Researcher: The target is the Arm DNA-binding domain-containing protein from Xanthomonas cassavae.

Target sequence: MGLITDAKARSLSPGGQAVPHGVITGLTLHPSPSQKGQGKWVLRYVSPATGKRRNAGLGAYPEVGIALAGKLAREMREQIAGGQDPLEVKAADHAKPKTPTFQEAAELLHAELRKL

Starting minibinder: SEEEENKAKFKKYKAIYATGMELLEAIKKHPELRKYLNLLRNALDEKNSEFIEAFPTEEDDFDPDMSPEERREAIEIKKYFDELEILGDEIAQ

Backbone model:
């Protein structure tokens, strides 16, 4: 009944209000500030370790579609129900970086600028 | 304290914004740097995601332990990341 459609997601105004996924509690789509039809998935939850509210990013719409966002959010809800904080699990997985960090990207670009 | 830690994090994100703007503008000005646009934008998106995970900014989603000043700073930093995304999209055009 309340599940967001692709038509609805693509119609959101850039920089507008986040809207619920409609099925997964705490899951919202945050519109891009400039690109209509694009956004970011965020799951709000309470950490079972600390009791504090946290937000988990689940990726960008439309690359992460409505169904996949729901699946990822359910997996995180299962981790939460089991007493695990999904962001602490995600932090452990970052031991294998695939892309340059911001500092590394900035150092590269500053070096290239010095050549000019 | 938690308030001091948050102030340090806000300073970090403001510095990322300043550097990100500088570098995006440099790419805009220098066509030979255009090949680095996506590398920089991906790194900024990762920082934006990190910020969103740490500091909710929707009115009804604020951490009740955040002070009014921390809430204002978080909203400001969200706008900074929006500006970075807008400029990056402009350059990619």
């Amino acid at each position: 009944m309340g599940l967001i459609t692709d038509a609805k997601a693509r119609s959101l105004s850039p920089g507008g209000q986040a809207v619920p996924h409609g099925v997964i509690t705490g899951l919202t789509l945050h519109p891009s500030p400039s690109q209509k039809g694009q956004g970011k998935w965020v799951l709000r939850y309470v950490s079972p370790a600390t009791g504090k509210r946290r937000n988990a990013g689940l990726g960008a719409y439309p690359e992460v579609g409505i169904a996949l966002a729901g699946k990822l959010a359910r997996e995180m809800r299962e981790q939460i129900a089991g007493g695990q904080d999904p962001l602490e699990v995600k932090a452990a997985d970052h031991a294998k970086p695939k892309t340059p960090t911001f500092q590394e990207a900035a150092e590269l670009l500053h070096a290239e600028l010095r050549k000019l | 304290s938690e308030e001091e830690e948050n102030k340090a994090k806000f300073k970090k994100y403001k510095a990322i914004y300043a550097t990100g703007m500088e570098l995006l503008e440099a790419i805009k000005k220098h066509p030979e740097l255009r090949k680095y646009l996506n590398l920089l934008r991906n790194a900024l998106d990762e920082k934006n995601s990190e910020f969103i995970e740490a500091f909710p900014t929707e009115e009804d989603d604020f951490d009740p332990d955040m002070s009014p000043e921390e809430r204002r700073e978080a909203i400001e930093i969200k706008k900074y990341f929006d500006e970075l995304e807008i400029l990056g999209d402009e350059i990619a055009q």

Modeller: All the structures and binding outcomes here come from prediction, not measurement.

Researcher: What happens to binding in the first trial, with binder mutations L23F and H30L?

Modeller: It likely falls sharply, so the starting design remains the current lead. Binder Leu23, in helix 1, rests against target Ala106, Leu109 and His110, while loop residue His30 meets target Leu116. The variant has no reliable docked structure. Phenylalanine may crowd a closely fitted helical surface, but either mutation could be responsible.

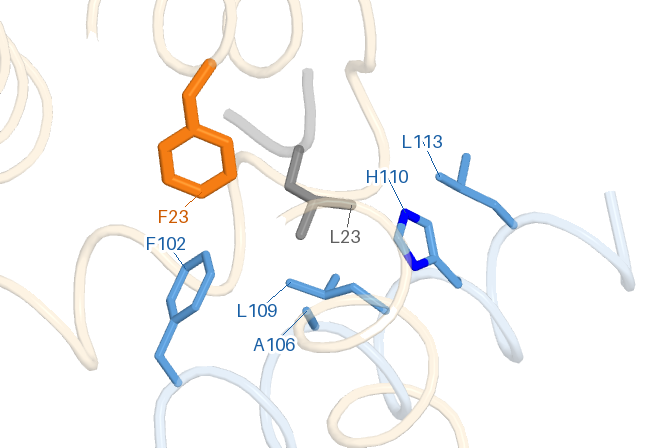
L23F overlaid on the earlier pose near target Ala106, Leu109 and His110, with the old side chain gray, the new one orange and target residues blue. Dashes in these pictures mark polar contacts in a single prediction; the text goes by what most predictions agree on, which may be fewer bonds.

Researcher: Can I order I52Y without worrying about losing binding?

Modeller: Binding should hold steady, by prediction, and the lead is unchanged. In helix 2, tyrosine lies against target Val42 as isoleucine did, but the backbone hydrogen bond to target Asn55 disappears. Binder Glu53 also leaves target Ala56. The site seems to tolerate a ring without rewarding it.

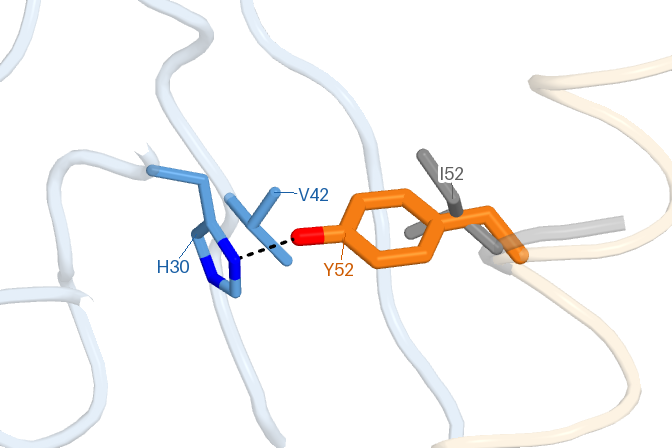
I52Y beside target His30 and Val42.

Researcher: Suppose we introduce K47E and S49D. What happens to binding?

Modeller: Predicted binding increases, and this becomes the current lead. Both sit in helix 2. Glu47 keeps the contact lysine made with target Phe102. Ser49 had no stable partner, whereas Asp49 forms a salt bridge with target Lys40, as binder Asp45 now does too. Extra negative charge plausibly suits that lysine, though neither mutation is tested alone.

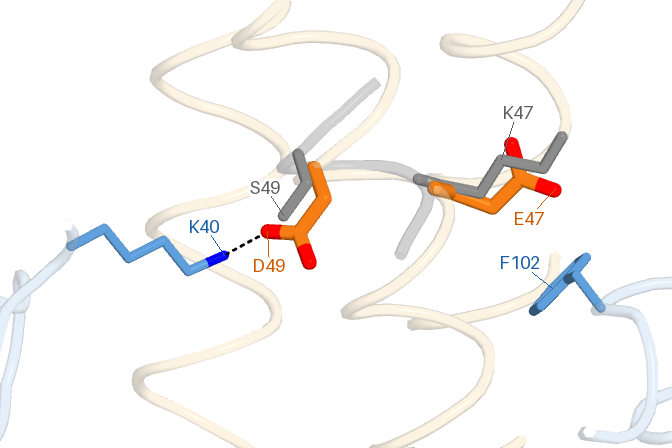
K47E and S49D with target Lys40 and Phe102.

Researcher: Would I52S with D82V be a gain or a loss?

Modeller: A predicted loss, so neither is kept. Ser52 gives up the backbone bond to target Asn55. In helix 3, position 82 moves from target Pro33 to Val42 and Asn55 as the binder repositions. Binder Ile86 reaches target Lys40, but the salt bridges to Lys40 and Lys52 break. The small serine may remove support, or valine may favor another seating.

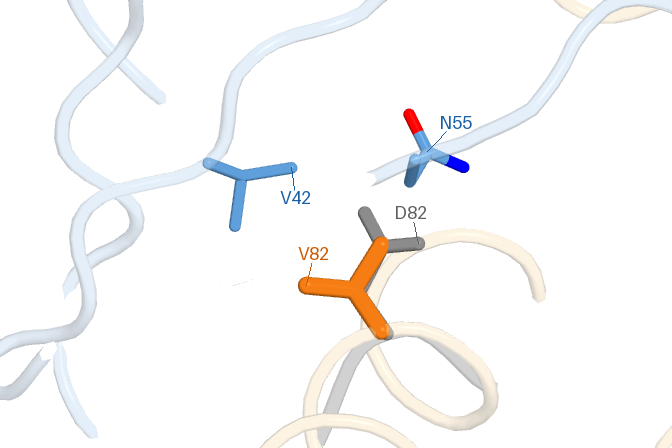
D82V near target Val42 and Asn55, with the old binder overlaid on the new pose.

Researcher: Would I52Y with E85D outcompete the current lead?

Modeller: No, it is predicted to lose. Tyr52 only grazes target His30 and Asn55, without the backbone bond. In helix 3, Asp85 retains target Pro33 but lacks glutamate's hydrogen bond to Ser32, perhaps for want of reach. Binder Asp45 also loses target Lys40. I52Y alone was neutral on the earlier lead, which casts suspicion on E85D or the combination.

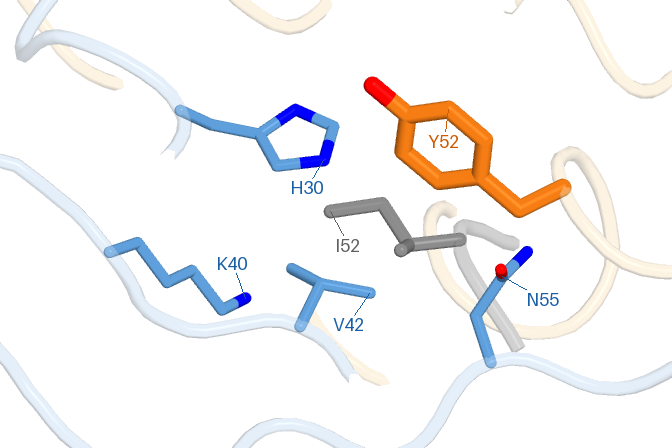
I52Y among target His30, Lys40, Val42 and Asn55.

Researcher: Explain whether E2D with F62K gains or loses affinity.

Modeller: Neither; predicted affinity is conserved, and the lead stays. Shortening Glu2 in helix 1 removes its salt bridge to target Lys52, and replacing loop residue Phe62 removes a backbone hydrogen bond to target Arg53. The binder's Asp45 and Glu53 also lose links to target Lys40 and Gly57, respectively. These contacts appear dispensable here.

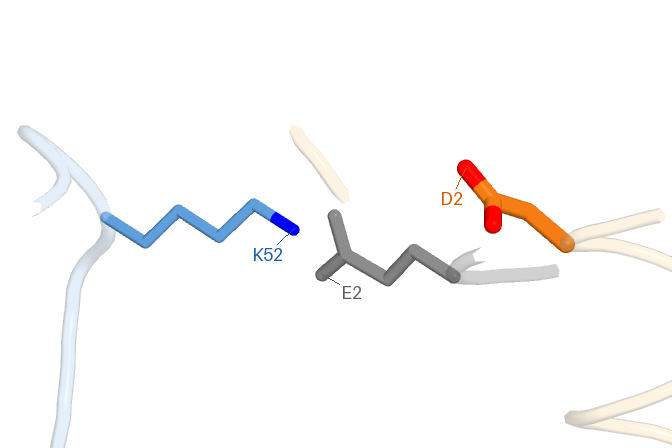
E2D beside target Lys52.

Researcher: What happens to binding with E2Q and P56N?

Modeller: It likely goes down, and both are discarded. Gln2 cannot form the salt bridge to target Lys52, and loop residue 56 loses proline's contact with target Asn55. The binder shifts, breaking its bridges to target Lys40 and its bond to Gly57. Since the Lys52 bridge was expendable before, swapping a rigid, nonpolar proline for asparagine is the likelier cause.

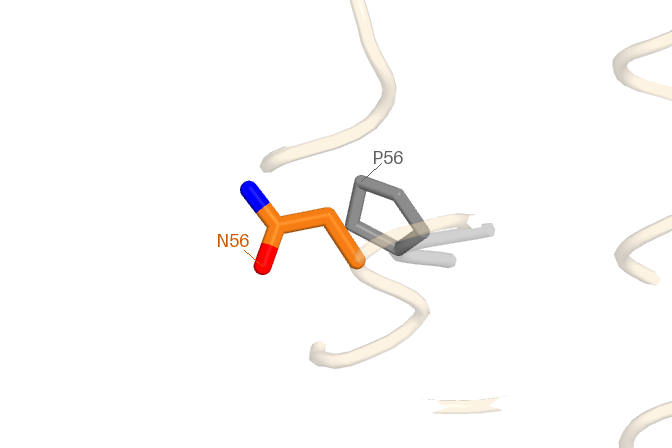
P56N, with the old binder overlaid on the new pose and no target residue near enough to draw.

Researcher: Can I order E22L with Y36H without losing binding?

Modeller: Predicted binding holds steady, so the lead stays. Leucine in helix 1 cannot make Glu22's hydrogen bond to target His110. In helix 2, histidine covers target Leu108, Leu109 and Glu112 as tyrosine did. A smaller ring seems adequate there, and the lost bond seems minor.

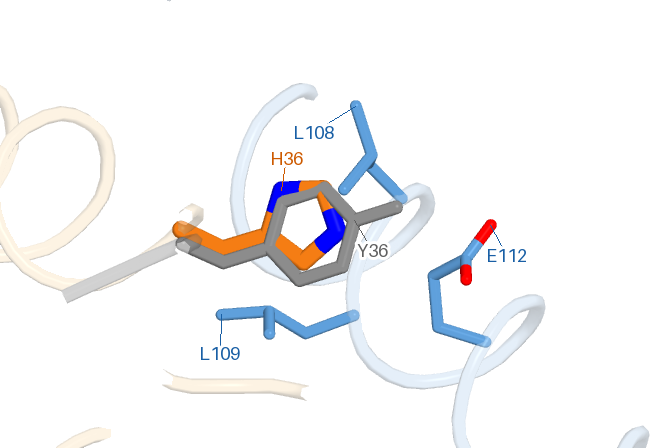
Y36H against target Leu108, Leu109 and Glu112.

Researcher: If we introduce E47D and I86E, what happens to binding?

Modeller: It decreases in the prediction, so we keep the lead. Asp47 hardly reaches target Phe102, while Glu86, in helix 3, keeps target Pro33 but loses Ser34. Binder Glu22 and Asp45 also release target His110 and Lys40, respectively. Both mutations reduce the nonpolar surface available for packing, which may explain the drop.

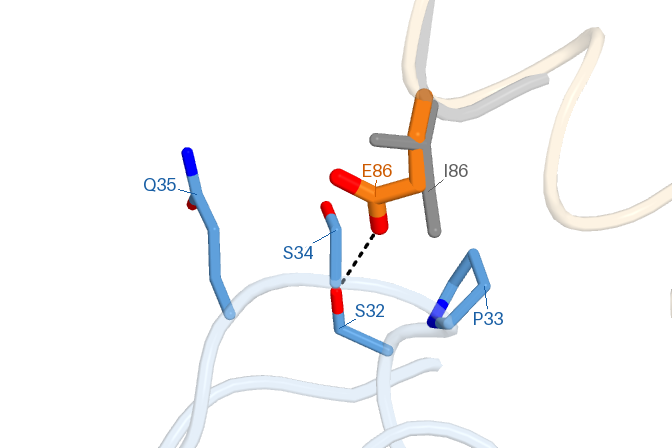
I86E near target Pro33 and Ser34, with the old binder overlaid on the new pose.

Researcher: Would L33I with E47R be a gain or a loss?

Modeller: A large predicted loss, and neither is retained. In helix 2, Leu33 fits against target Leu113 and Leu116, and Glu47 against Phe102; the variant yields no trustworthy pose. Isoleucine branches nearer the backbone and may spoil the fit. Arginine may be too bulky, but positive charge alone is a weak explanation, since the starting design docked with Lys47.

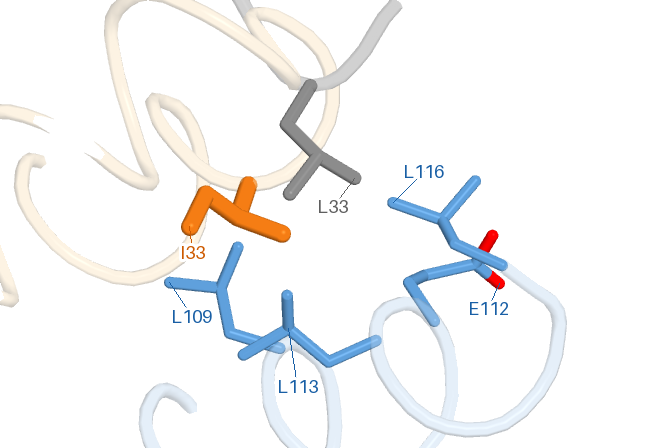
L33I overlaid on the earlier pose near target Leu113 and Leu116.

Researcher: Would E46Y with A54E outcompete the current lead?

Modeller: Yes, the prediction says it would, and it becomes the current lead. Both positions are in helix 2. Glu46 only brushed target Thr99, and Tyr46 has no persistent partner; neither does alanine or glutamate at 54. The contacts don't explain this gain.

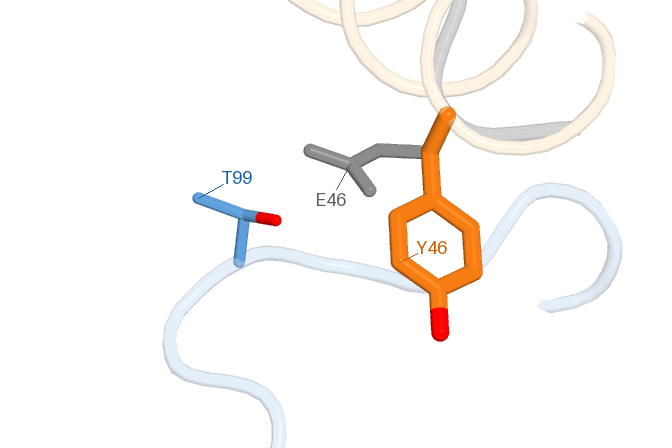
E46Y near target Thr99.

Researcher: Does E2R with L44F gain or lose affinity?

Modeller: It loses a great deal of predicted affinity and is dropped. Binder Glu2 paired with target Lys52, and Leu44 in helix 2 lay against target Phe102. No dependable complex emerges for the variant. Arginine could repel the lysine, and phenylalanine could crowd the target's ring, but this trial cannot separate them.

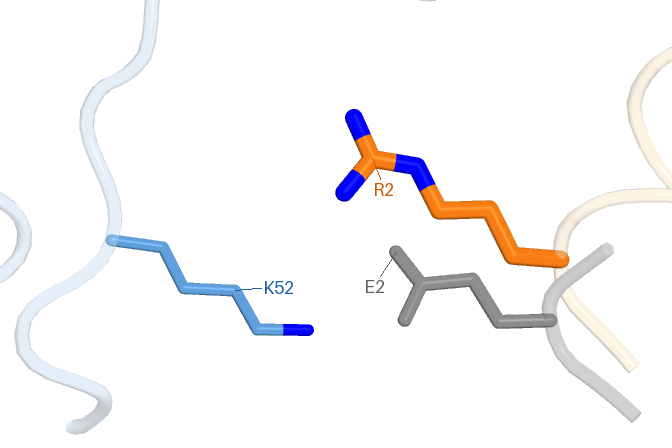
E2R overlaid on the earlier pose beside target Lys52.

Researcher: What happens to binding with D49N and E53R?

Modeller: It likely goes down, leaving the lead in place. Neutral Asn49 trades the salt bridge to target Lys40 for a glancing touch. Glu53, in helix 2, bridged to target Lys90 and contacted Asn55 through Gly57, plus Leu87. Arginine keeps only Leu87 and brings positive charge near target Arg54. Helix 3 also loses contacts with target Ser32, Ser34 and Gln35. This basic surface appears to prefer acidic partners.

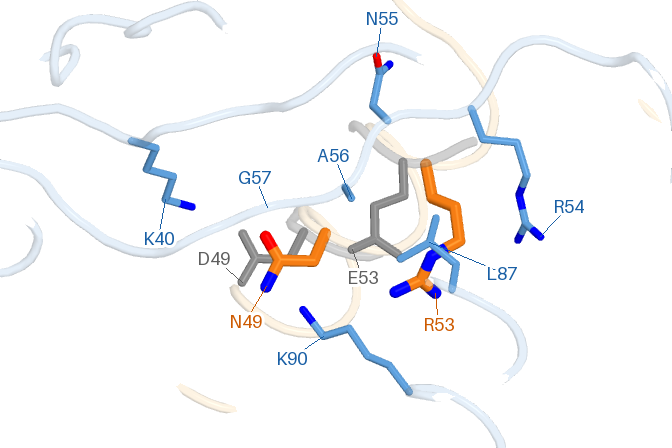
E53R and D49N with target Lys40, Arg54, Leu87 and Lys90.

Researcher: Can I order F62W with D82E without losing binding?

Modeller: No, binding likely drops, so neither is adopted. Trp62 skims target Arg53 as phenylalanine did, and Glu82 meets target Pro33 as aspartate did. Binder Ile86 loses target Ser34. The larger side chains may nudge helix 3, but the contacts explain little.

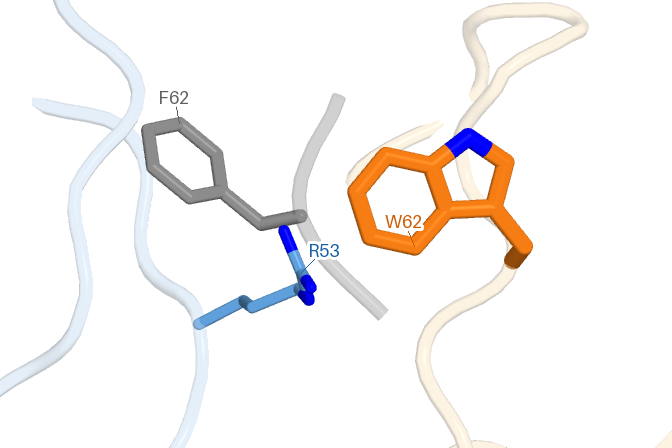
F62W near target Arg53, with the old binder overlaid on the new pose.

Researcher: Suppose we introduce L37A and I75L. What happens?

Modeller: Computed binding increases, making this the current lead. Neither position 37 in helix 2 nor 75 in helix 3 holds a lasting target contact, before or after. Alanine and leucine both favor helices, so the binder's own fold may benefit, but that is conjecture.

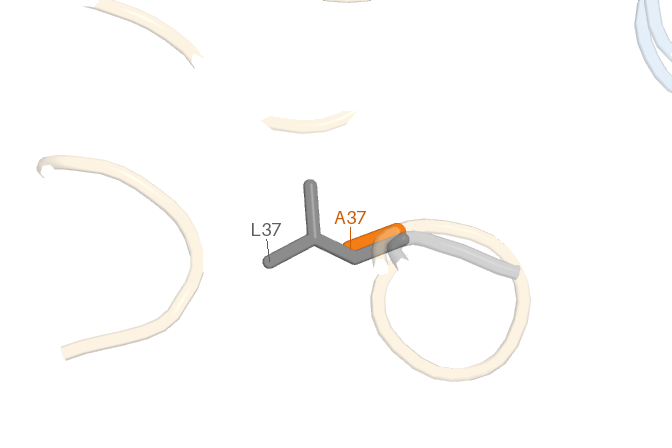
L37A, with no target residue near enough to draw.

Researcher: Would P56L be a gain or a loss?

Modeller: A predicted gain, and it joins the current lead. Proline only skimmed target Asn55. Leucine nestles against target His30, Val42 and Asn55, with backbone hydrogen bonds to Arg44 and Asn55. Binder Asp63 gains a salt bridge to target Arg44, though bonds to target Gly57 and Ser32 go. Leucine offers a backbone NH that proline lacks, but so did asparagine, so its nonpolar side chain probably matters.

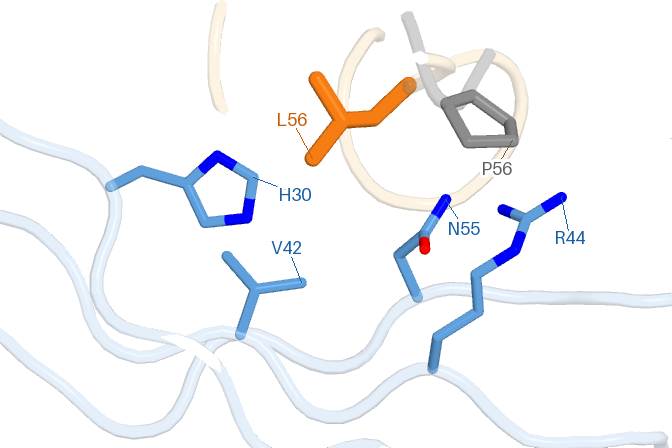
P56L among target His30, Val42, Arg44 and Asn55.

Researcher: Would E2P with L56F outcompete the current lead?

Modeller: No, it would plausibly lose, according to the prediction. Pro2 forfeits the bridge to target Lys52. Phe56 keeps target His30, Asn55 packing and the backbone bond to Arg44, but loses Val42 and the backbone bond to Asn55. Its flat ring may fit less well than leucine, although Pro2 could contribute.

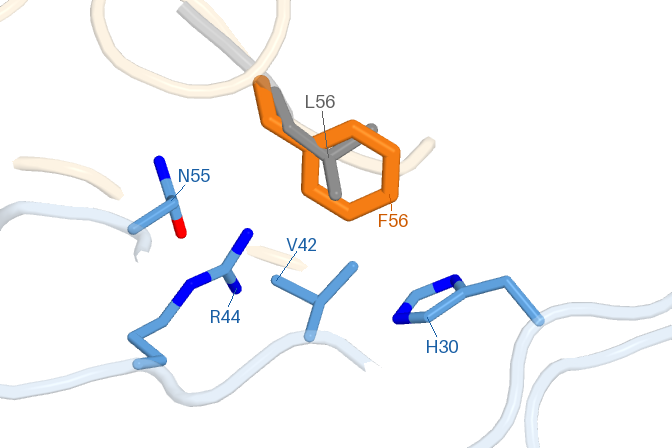
L56F with target His30, Val42, Arg44 and Asn55.

Researcher: Explain whether L40F with E53Q gains or loses affinity.

Modeller: Predicted affinity falls steeply, and the lead stays. Binder Leu40, in helix 2, sits against target Phe102 and Leu109. Glu53 bonds backbone to backbone with target Asn55, touches Leu87 and bridges to Lys90. The variant cannot be placed with confidence. Glutamine removes the charge, but the Arg53 variant still docked, so crowding by Phe40 is the stronger suspect.

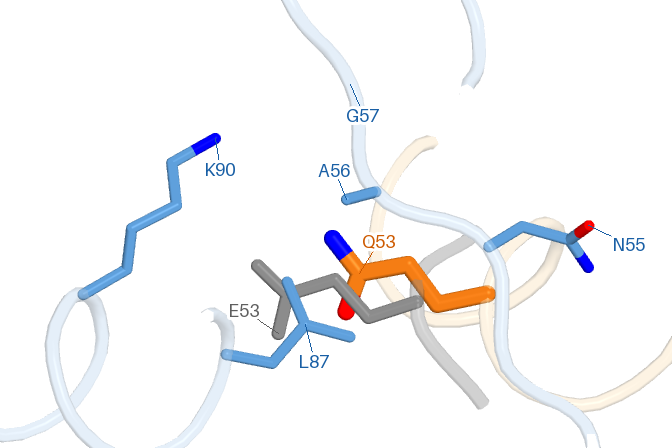
E53Q near target Asn55, Leu87 and Lys90.

Researcher: What happens to binding with L44K?

Modeller: It likely goes down a long way, so it is not kept. Binder Lys44 swaps leucine's packing on target Phe102 for a backbone hydrogen bond with Pro100. Binder Leu40 picks up target Ala105, but Glu47 leaves Phe102, and the binder's Asp45 and Glu53 lose their bridges to target Lys40 and Lys90. This lone mutation suggests that the Phe102 patch needs a nonpolar partner here.

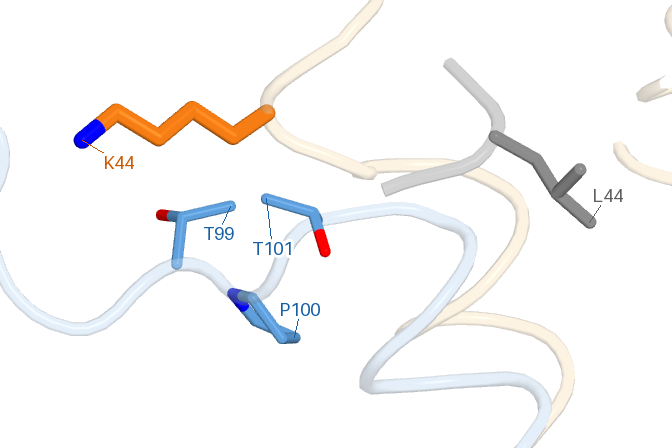
L44K near target Thr99, Pro100 and Thr101, with the old binder overlaid on the new pose.

Researcher: Which design comes out best?

Modeller: The one carrying L37A, E46Y, K47E, S49D, A54E, P56L and I75L. It is predicted to bind far better than the start, with a confidently modelled interface.

Final sequence: SEEEENKAKFKKYKAIYATGMELLEAIKKHPELRKYANLLRNALDYENDEFIEEFLTEEDDFDPDMSPEERREALEIKKYFDELEILGDEIAQ

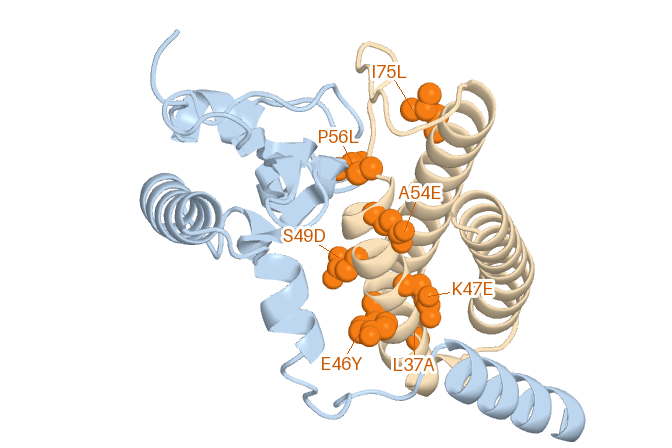
The final complex, with the target pale blue, the binder pale orange and side chains differing from the start as orange spheres.

Researcher: What does this target want from a binder?

Modeller: The predictions favor close nonpolar packing along the target helix bearing Phe102, Leu109 and Leu113. Binder Leu23, Leu33, Leu40 and Leu44 are best kept as leucines. Lysine at 44 is harmful by itself, while phenylalanine at 23, 40 or 44 and isoleucine at 33 each appear in pairs that fare very badly.

On the target's strands, the predictions favor leucine at binder position 56, against His30, Val42 and Asn55. They also favor acidic binder residues facing basic ones: Asp45 and Asp49 at target Lys40, Glu53 at Lys90, and Asp61 and Asp63 at Arg44. Glu47 beside target Phe102, and Asp82, Glu85 and Ile86 around target Pro33, look worth preserving, though that evidence comes from paired mutations.

Binder positions 22 and 36 seem more forgiving. The main things to avoid are extra bulk or charge among the packed leucines, and positive charge facing the target's lysines and arginines.